# Reading an Interface Through Its Mutations: A Minibinder on a DUF2188 Domain

Target, a DUF2188 domain-containing protein from Alphaproteobacteria (possibly one domain of it): MKDVQLQVQPASGGWWIECDPPIEPTFFHSGARAETVARNLAIHLSGAGHDVRVLIEDRANQGVATQRYFAL

Starting minibinder, 87 residues and the first template: MRPMAVDIHKKQTDKSGKLVDVDKEYVLSQRENGEFEIRTNEGGIFILPTADEFLELLRDMLSEYLSEEVTSLIVNNIRELIEEEEN

The predicted pose of the binder on its target:
């Protein structure tokens, strides 16, 4: 069983989500919508037995914040 | 609330002007009696009786290292998690 990583990235005009293992990236016009989608994915995947990390870039501080959802 | 963690990794300038790595870990959980807990990677243990007090402290902790935008995204996300479990 593999850990899943979701990356929520700011971009020109919005935010987008990448996944590792790869899926088709999805673009959103707001960070709140991107975070909500990432949360719902993380809840679903952790319920299926995956450890999930949701990474958010904080470009204003040259940093990364990670929310870890533990496998249930 | 389900147990979770928030990690912060960033670069910061120390007192001498040198870039150093900042690594913070906040392990978040809810005790059996309903109280909320934050454990830090520096040995801190903080117990808060309500979701509002818990989220307020979490926001204060995260805002020290993260922008207001990213802090708010995370805090609001965790609030939604708590509210979904209450339903």
């Amino acid at each position: 069983m593999k850990d899943v990583q979701l990356q929520v990235q700011p971009a020109s005009g919005g935010w987008w989500i990448e996944c590792d293992p790869p899926i088709e990236p999805t673009f959103f016009h707001s960070g709140a919508r991107a975070e909500t989608v990432a949360r719902n994915l993380a809840i679903h995947l952790s319920g299926a037995g995956h450890d999930v990390r949701v990474l958010i870039e904080d470009r204003a501080n040259q940093g990364v914040a990670t929310q870890r959802y533990f496998a249930l | 609330m389900r147990p979770m963690a928030v990690d912060i990794h960033k670069k910061q300038t120390d007192k001498s002007g040198k870039l150093v790595d900042v690594d913070k870990e906040y392990v978040l959980s809810q005790r059996e009696n309903g109280e909320f807990e934050i454990r830090t990677n520096e040995g801190g243990i903080f117990i808060l009786p309500t979701a509002d007090e818990f989220l307020e402290l979490l926001r204060d902790m995260l805002s020290e290292y993260l922008s207001e935008e990213v802090t708010s995204l995370i805090v609001n996300n965790i609030r939604e998690l708590i509210e979904e479990e209450e339903n």

The site on the target combines a helix, carrying Glu35, Arg39 and Ile43, with a neighboring strand running from Val64 to Tyr69. Trp15, Ile56 and the loop residues Asp58 and Phe70 lie around them. The binder brings two main elements. Its first strand lines up with the target strand, where Ala5, Asp7 and His9 pair backbone to backbone with target Arg68, Thr66 and Val64. Its second helix supplies side chains from Glu69 to Glu84, with Asn77 near the middle.

Every structure here is computed, and every verdict on binding comes from a predicted interface score, not from an experiment. Each candidate carries one or more mutations and is compared with the template, the best design so far. A candidate that does better becomes the new template.

## 1. Leucine for Ala5, glutamine for Asn77, tyrosine for Leu81

Binder Ala5 pairs with target Arg68 through its backbone and touches its side chain. On the second helix, Asn77 hydrogen-bonds to target Glu35, Arg39, Gln67 and Tyr69, while Leu81 rests against Arg39, Ile43 and Tyr69.

This candidate is less likely to bind than the template, by the model, so the template stays. Leu5 adds contact with target Phe70, but Gln77 keeps a hydrogen bond only to Gln67, and Tyr81 touches only Ile43. Binder Arg2 also loses its hydrogen bonds to Ser46 and the Phe70 backbone. The thinner polar network may matter, but three mutations arrive together and none can be singled out.

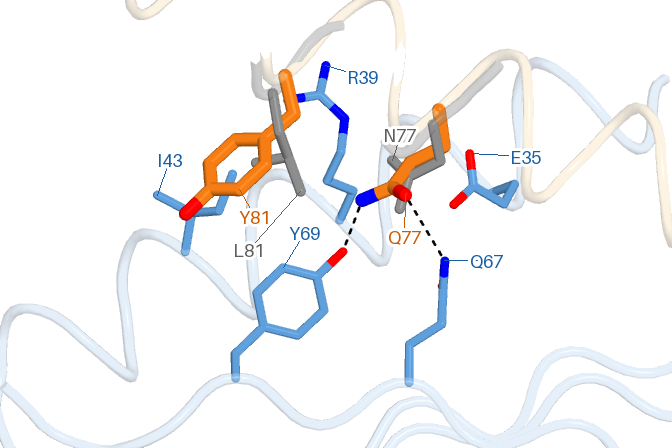
Glutamine in place of Asn77 and tyrosine in place of Leu81, near target Glu35, Arg39, Ile43, Gln67 and Tyr69, with the old side chains gray, the new ones orange and the target blue. Here and below, any dashes link polar atoms that lie close in one sampled model; the discussion ignores those that don't recur across predictions.

## 2. Tyrosine for Asn77

Here tyrosine in place of Asn77 is the only mutation. The template's asparagine makes hydrogen bonds to target Glu35, Arg39, Gln67 and Tyr69.

By the model, the change makes binding less likely, and the template is kept. Tyr77 still lies against target Glu35, Arg39 and Gln67, but none of the four hydrogen bonds remains. Nearby, Leu81 loses contact with Arg39 and Tyr69. A plausible reason is that a large aromatic ring cannot replace the compact polar group of asparagine among these polar neighbors.

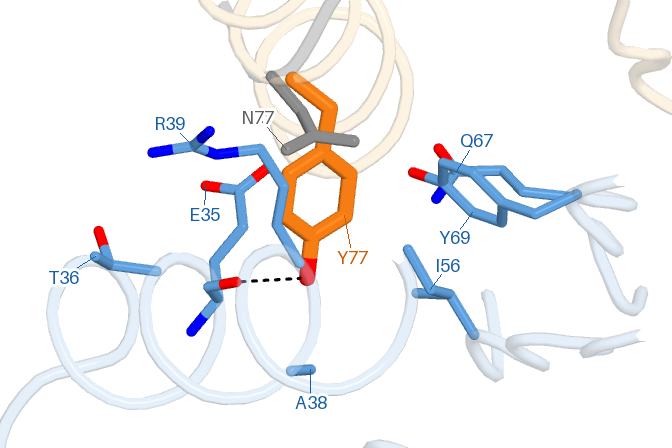
Tyrosine in place of Asn77, with target Glu35, Arg39, Gln67 and Tyr69 among the residues drawn.

## 3. Tyrosine for Asp7, phenylalanine for Glu69, asparagine for Ile74

On the binder's first strand, Asp7 forms a salt bridge with target Arg68 as well as pairing with the Thr66 backbone. On the second helix, Glu69 lies against target Trp15, and Ile74 against Gln67.

The model rates this candidate far less likely to bind, and the template does not change. The predicted complex is too uncertain for its new contacts to be read. Losing the negative charge opposite Arg68 could contribute, but the three mutations cannot be separated.

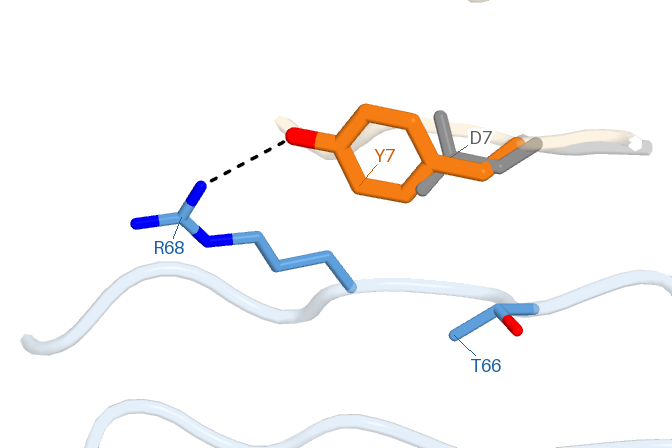
Tyrosine in place of Asp7, near target Thr66 and Arg68.

## 4. Glutamine for Asn41

Asn41 sits in a binder loop and has no steady contact with the target. Glutamine has the same amide group on a side chain one carbon longer.

This candidate is more likely to bind, by the model, and becomes the new template. Gln41 has no steady target contact either. The differences appear elsewhere: binder His9 gains a hydrogen bond to the Gly63 backbone and contacts with Val64 and Ala65, while Leu66 and Ser67 let go of Asp58. The contacts do not show how residue 41 would bring this about, so the gain remains unexplained.

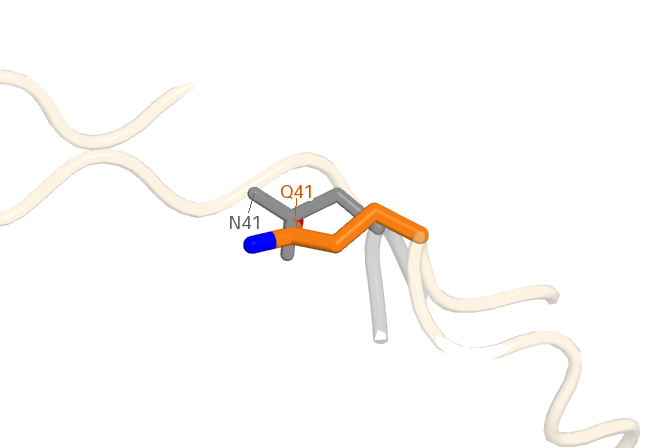
Glutamine in place of Asn41, with no target residue close enough to be drawn.

## 5. Methionine for Leu81

In the new template, Leu81 on the binder's second helix touches target Arg39. Methionine is also hydrophobic, but unbranched and more flexible.

The model sees this candidate as about as likely to bind as the template, which stays in place. Met81 keeps Arg39 and adds Ile43. Binder Arg2 also reaches Ile43, and Met4 reaches Gln67. Exchanging one hydrophobic side chain for another of similar size probably changes little here, even with the extra contacts.

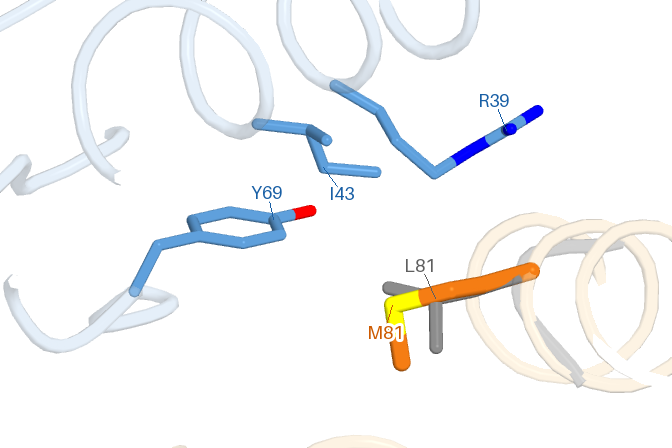
Methionine in place of Leu81, near target Arg39, Ile43 and Tyr69.

## 6. Isoleucine for Ala5

Ala5, on the binder's first strand, pairs with the backbone of target Arg68 and touches its side chain. Isoleucine offers a larger hydrophobic surface at the same place.

Binding is about as likely as before, by the model, and the template is retained. Ile5 keeps the backbone pairing and adds contact with target Phe70, and Leu81 gains Tyr69. Against that, Glu80 loses its hydrogen bond to Thr36 and its salt bridge with Arg39, and Val70 loses Asp58. The added hydrophobic contact may simply be offset by these losses.

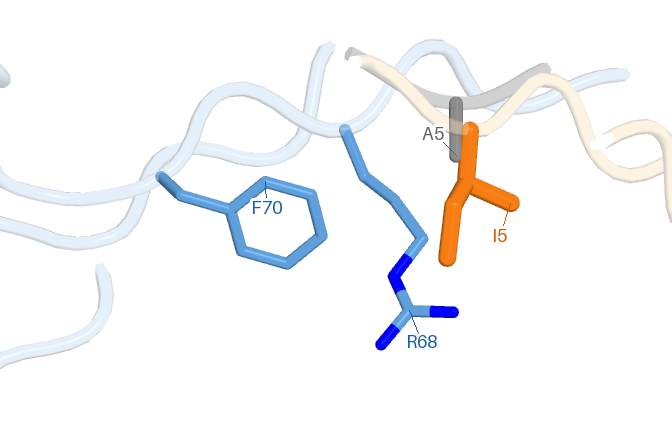
Isoleucine in place of Ala5, near target Arg68 and Phe70.

## 7. Aspartate for Glu84

Near the end of the binder's second helix, Glu84 forms a salt bridge with target Arg39. Aspartate carries the same negative charge on a shorter side chain.

The model predicts no real difference in binding, so the template stands. Asp84 still forms the salt bridge with Arg39. Retaining the charge is the likely reason the shorter side chain is tolerated.

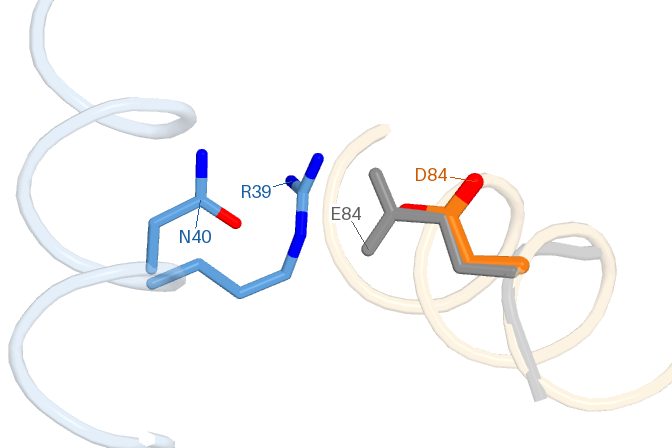
Aspartate in place of Glu84, near target Arg39 and Asn40.

## 8. Serine for Asn33, glutamine for Glu80, methionine for Leu81

Asn33 lies in a binder loop with no steady target contact. On the second helix, Glu80 hydrogen-bonds to target Thr36 and forms a salt bridge with Arg39, and Leu81 touches Arg39.

Taken together, these mutations leave binding about as likely, by the model, and the template is unchanged. Gln80 gives up the salt bridge but hydrogen-bonds to both Thr36 and Arg39, while Met81 touches Arg39 and Ile43. Ser33 remains without a steady contact. His9 loses a hydrogen bond to the Thr66 backbone. Glutamine's polarity may be enough to make up for the missing charge at position 80.

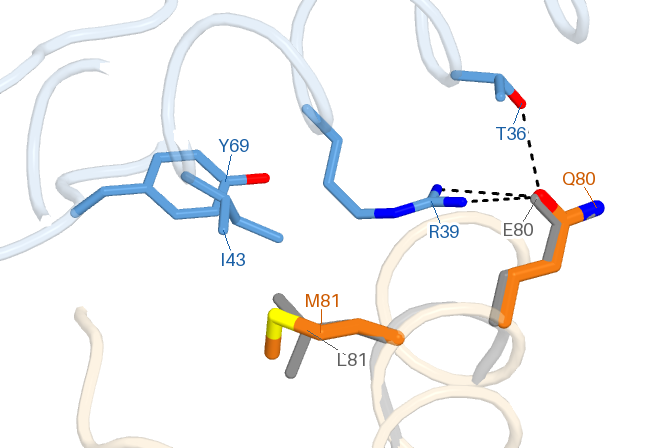
Glutamine in place of Glu80 and methionine in place of Leu81, near target Thr36, Arg39, Ile43 and Tyr69.

## 9. Aspartate for Val6, arginine for Asn77, proline for Leu81

Val6, on the binder's first strand, comes only lightly against target Thr66 and Gln67. On the second helix, Asn77 hydrogen-bonds to Arg39, Gln67 and Tyr69 and also touches Glu35, while Leu81 touches Arg39.

This candidate is far less likely to bind, by the model, and the template remains. Its predicted complex is too uncertain to give reliable contacts. Proline generally disrupts the interior of a helix, which could be part of the trouble, though the two other mutations may contribute as much.

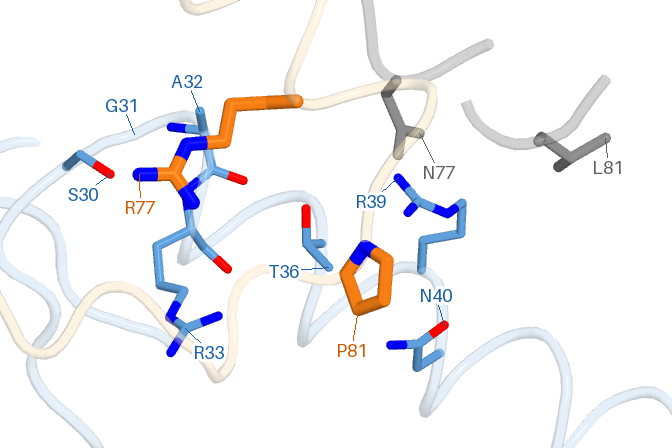
Arginine in place of Asn77 and proline in place of Leu81, laid onto the earlier design's pose, with target Gly31, Ala32, Thr36 and Arg39 among the residues drawn.

## 10. Threonine for Met4

Met4, at the start of the binder's first strand, lies against the ring of target Tyr69. Threonine is shorter and partly polar.

The model makes this candidate less likely to bind, leaving the template as it was. Thr4 hydrogen-bonds to the Arg68 backbone but no longer covers Tyr69. Arg2 gains Ile43 and Leu81 gains Tyr69, while Ile74 loses Gln67 and Glu80 loses its links to Thr36 and Arg39. The smaller hydrophobic surface next to Tyr69 is a likely cause.

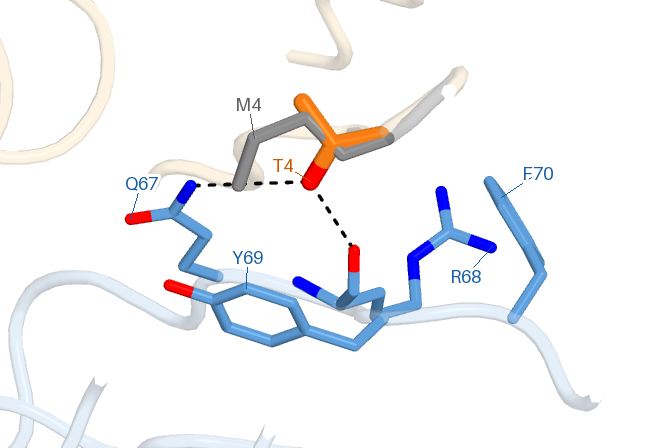
Threonine in place of Met4, near target Gln67, Arg68, Tyr69 and Phe70.

## 11. Tryptophan for Ile74

Ile74, on the binder's second helix, fits against target Ile56 and Gln67. Tryptophan is hydrophobic too, but much larger.

By the model, binding becomes far less likely, and the template is kept. Trp74 actually touches more of the target, adding Ala65 and Thr66 to Ile56 and Gln67. Yet His9 loses its hydrogen bond to the Gly63 backbone and its contacts with Val64 and Ala65. The bulky ring system may be too large for the space that isoleucine fills.

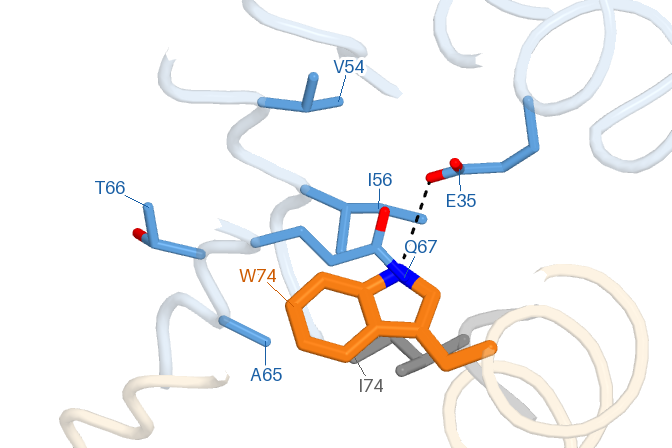
Tryptophan in place of Ile74, with target Ile56, Ala65, Thr66 and Gln67 among the residues drawn.

## 12. Asparagine for Ser72, glutamine for Glu80, methionine for Leu81

Ser72 is on the binder's second helix but has no steady target contact. Glu80 hydrogen-bonds to target Thr36 and forms a salt bridge with Arg39, which Leu81 also touches.

The candidate comes out about as likely to bind, by the model, and does not displace the template. Asn72 still has no steady contact. Gln80 hydrogen-bonds to Thr36 and Arg39, and Met81 touches Arg39 and Ile43. The backbone of Asn77 gains a hydrogen bond to Arg39, while His9 loses one to the Thr66 backbone. Polar contacts are exchanged rather than clearly gained, which fits the small effect.

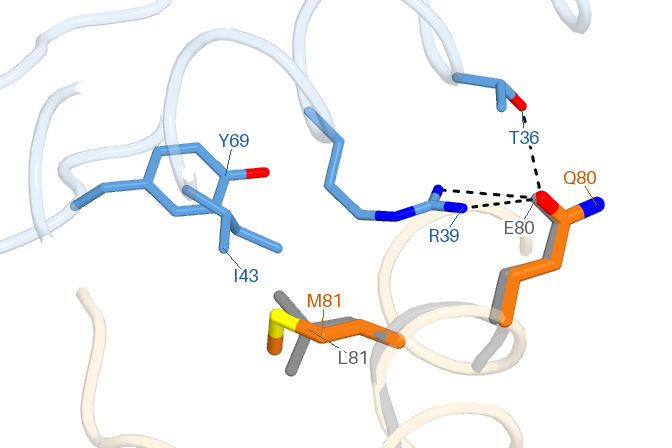
Glutamine in place of Glu80 and methionine in place of Leu81, near target Thr36, Arg39, Ile43 and Tyr69.

## 13. Lysine for Val70

Val70, on the binder's second helix, lies against target Ile56 and Asp58. Lysine is longer and carries a positive charge.

This mutation makes the design far less likely to bind, by the model, so the template holds. Lys70 still touches both Ile56 and Asp58, but His9 again loses the Gly63 backbone, Val64 and Ala65. A charged side chain is probably a poor match for hydrophobic Ile56, even with the negative charge of Asp58 nearby.

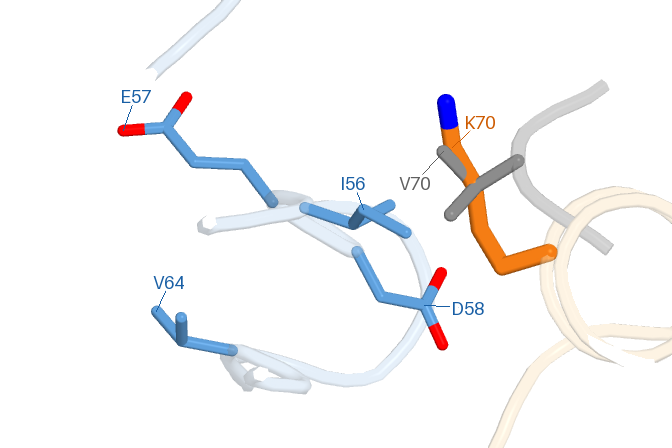
Lysine in place of Val70, near target Ile56, Glu57, Asp58 and Val64.

## 14. Serine for Ala5, tyrosine for Leu66, valine for Ile74

Ala5 pairs with target Arg68 and touches its side chain. Leu66, in the loop before the binder's second helix, rests on Val64 and Ala65, and Ile74 on Ile56 and Gln67.

The combination is less likely to bind, by the model, and is not carried forward. Tyr66 gains contacts with Asp58 and Gly63 and a hydrogen bond to the Val64 backbone. However, Ser5 keeps only the backbone pairing, Val74 no longer reaches Ile56, and Asp7 loses its salt bridge with Arg68. These losses may outweigh what Tyr66 gains, but the mutations are not tested apart.

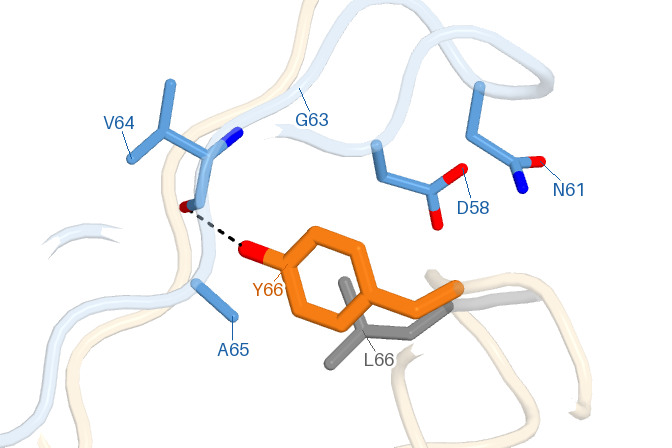
Tyrosine in place of Leu66, near target Asp58, Asn61, Gly63, Val64 and Ala65.

## 15. Valine for Ile8, lysine for Glu32, methionine for Leu81

Ile8, on the binder's first strand, only grazes target Val64 and Ala65. Glu32 is in a loop with no steady target contact, and Leu81 touches Arg39.

By the model, this candidate is more likely to bind, and it takes over as the template with all three mutations. Met81 touches Arg39 and Ile43, Arg2 gains Ile43, Met4 gains Gln67, and Val70 gains Val64. His9 gives up hydrogen bonds to the Gly63 and Thr66 backbones. Methionine at 81 made little difference alone in candidate 5, so the improvement may depend on Val8, Lys32 or the combination. The contacts do not settle which.

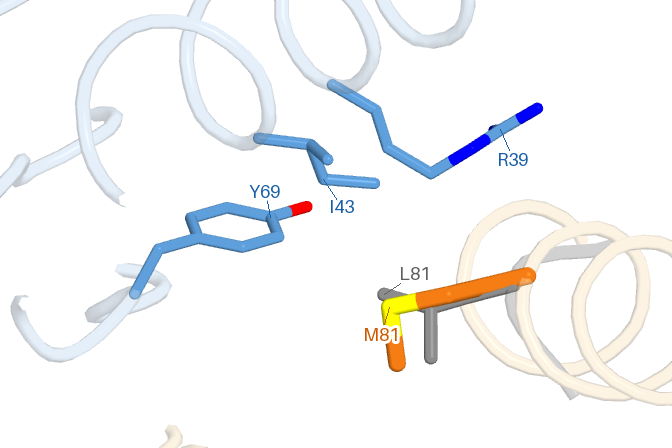
Methionine in place of Leu81, near target Arg39, Ile43 and Tyr69.

## 16. Alanine for Arg2, asparagine for Ala5, tyrosine for Leu66

Arg2, near the binder's start, hydrogen-bonds to target Ser46 and touches Ile43. Ala5 pairs with Arg68, and Leu66 rests on Val64 and Ala65.

The model finds this candidate far less likely to bind, and the template stays. The complex is not predicted firmly enough to read its contacts. Alanine cannot replace the polar reach of Arg2, which may hurt, but the share of each mutation is unknown.

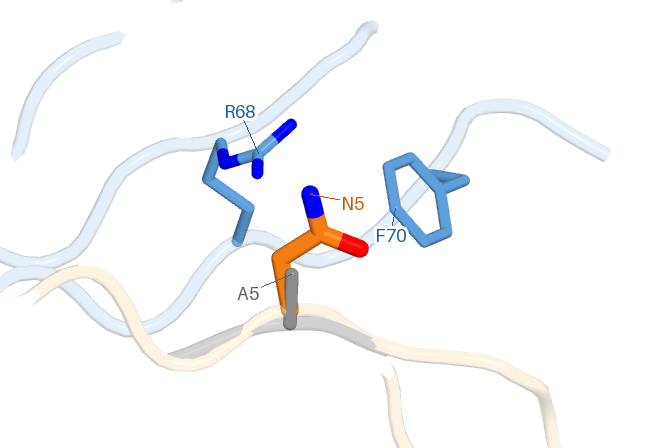
Asparagine in place of Ala5, laid onto the earlier design's pose, near target Arg68 and Phe70.

## 17. Phenylalanine for Val6

Val6 sits on the binder's first strand and makes only slight contact with target Thr66 and Gln67. Phenylalanine is a much larger hydrophobic residue.

Binding is far less likely with this single mutation, by the model, and the template is not replaced. Phe6 makes fuller contact with Ala65, Thr66 and Gln67, and Ala5 gains Phe70. Meanwhile, Leu73 loses Glu35 and Ile74 loses Gln67. The added bulk may disturb how strand and helix sit together on the target.

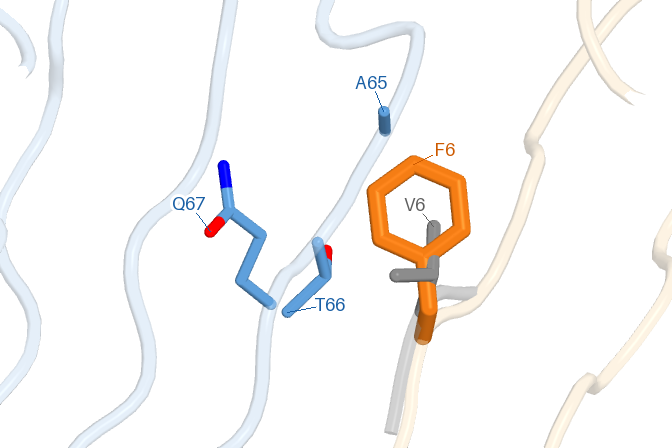
Phenylalanine in place of Val6, near target Ala65, Thr66 and Gln67.

## 18. Isoleucine for Val8, asparagine for Gln41, leucine for Met81

These mutations return three positions to their starting residues, while Lys32 stays. Val8 only grazes target Val64, Gln41 has no steady target contact, and Met81 touches Arg39 and Ile43.

The candidate is far less likely to bind, by the model, and the template keeps its place. Leu81 gains Tyr69, and Arg2 and Pro3 regain contact around Phe70 and Leu72. In exchange, Arg2 loses Ile43, Met4 loses Gln67 and His9 loses Val64. The contacts do not account for so large a drop, and the three reversals cannot be ranked.

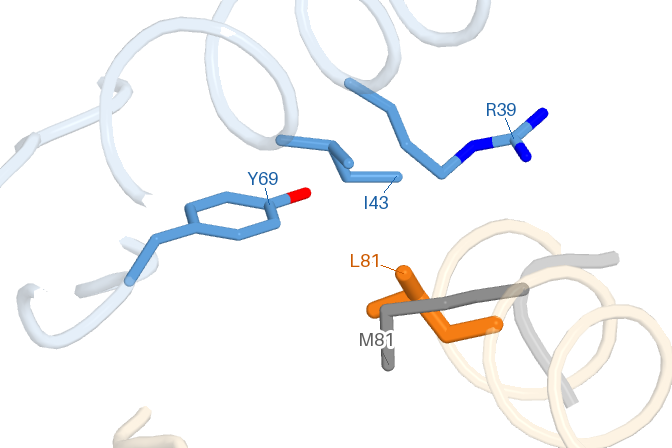
Leucine in place of Met81, near target Arg39, Ile43 and Tyr69.

## 19. Alanine for Arg2, aspartate for Ile74, tryptophan for Glu84

Arg2 hydrogen-bonds to target Ser46 and touches Ile43. Ile74 rests on Ile56 and Gln67, and Glu84 forms a salt bridge with Arg39.

This candidate is far less likely to bind, by the model, and the template is unchanged. No new contacts can be read with confidence. Placing a negative charge beside hydrophobic Ile56 is a likely problem, but the changes at Arg2 and Glu84 may matter too.

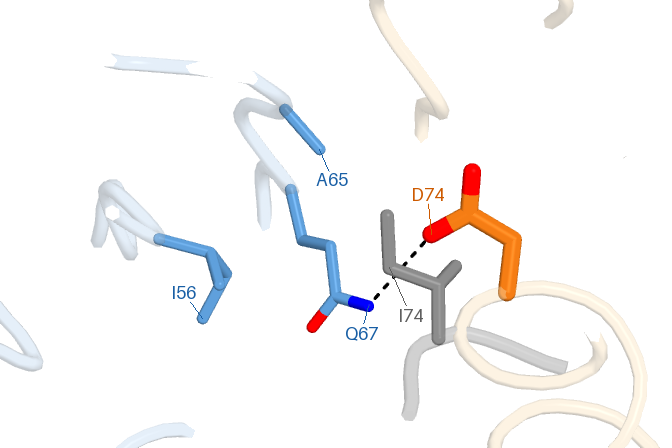
Aspartate in place of Ile74, near target Ile56, Ala65 and Gln67.

## The best design

The best design is the template set by candidate 15. It differs from the start by valine at 8, lysine at 32, glutamine at 41 and methionine at 81, and is far more likely to bind than the start, by the model.

Best design: MRPMAVDVHKKQTDKSGKLVDVDKEYVLSQRKNGEFEIRTQEGGIFILPTADEFLELLRDMLSEYLSEEVTSLIVNNIREMIEEEEN

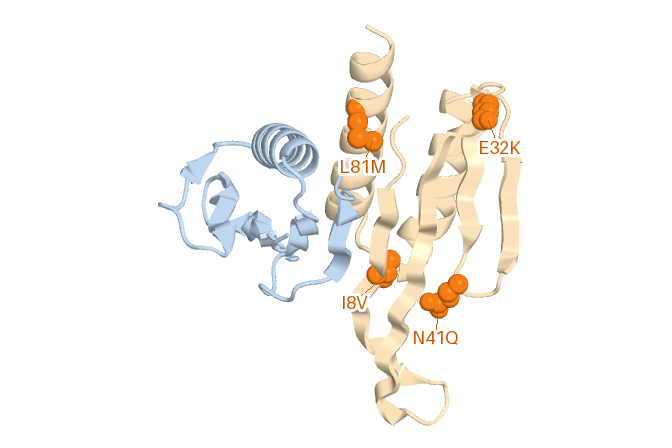
The whole complex, with the target pale blue, the binder pale orange and the side chains that differ from the start shown as orange spheres.

## What this target wants from a binder

The predictions favor a binder whose strand pairs with target residues Val64 to Arg68 while its helix covers Trp15, Ile56, Arg39 and Ile43.

On the helix, position 77 favors asparagine, which hydrogen-bonds to several polar target residues at once. Tyrosine does worse there alone, and glutamine and arginine appear only in weaker combinations. Position 70 wants a hydrophobic side chain and not lysine. Position 74 favors isoleucine: tryptophan is too much by itself, while valine, asparagine and aspartate all sit in losing combinations. Position 81 accepts leucine or methionine near Arg39 and Ile43; tyrosine and proline fare poorly in company. Opposite Arg39, position 84 accepts glutamate or aspartate, and position 80 appears to tolerate glutamine as well as glutamate.

On the strand, position 4 favors methionine over threonine beside Tyr69. Position 5 accepts alanine or isoleucine, so reaching Phe70 brings no clear benefit. Position 6 should stay modest in size, since phenylalanine does badly. Asp7, facing Arg68, and Arg2, near Ser46, look worth keeping, though their replacements were tried only alongside other mutations.

Two cautions follow. More contact does not guarantee a better prediction, as Trp74 and Phe6 show. And positions away from the target can still matter: glutamine at 41 helps without touching it, for reasons the contacts leave open.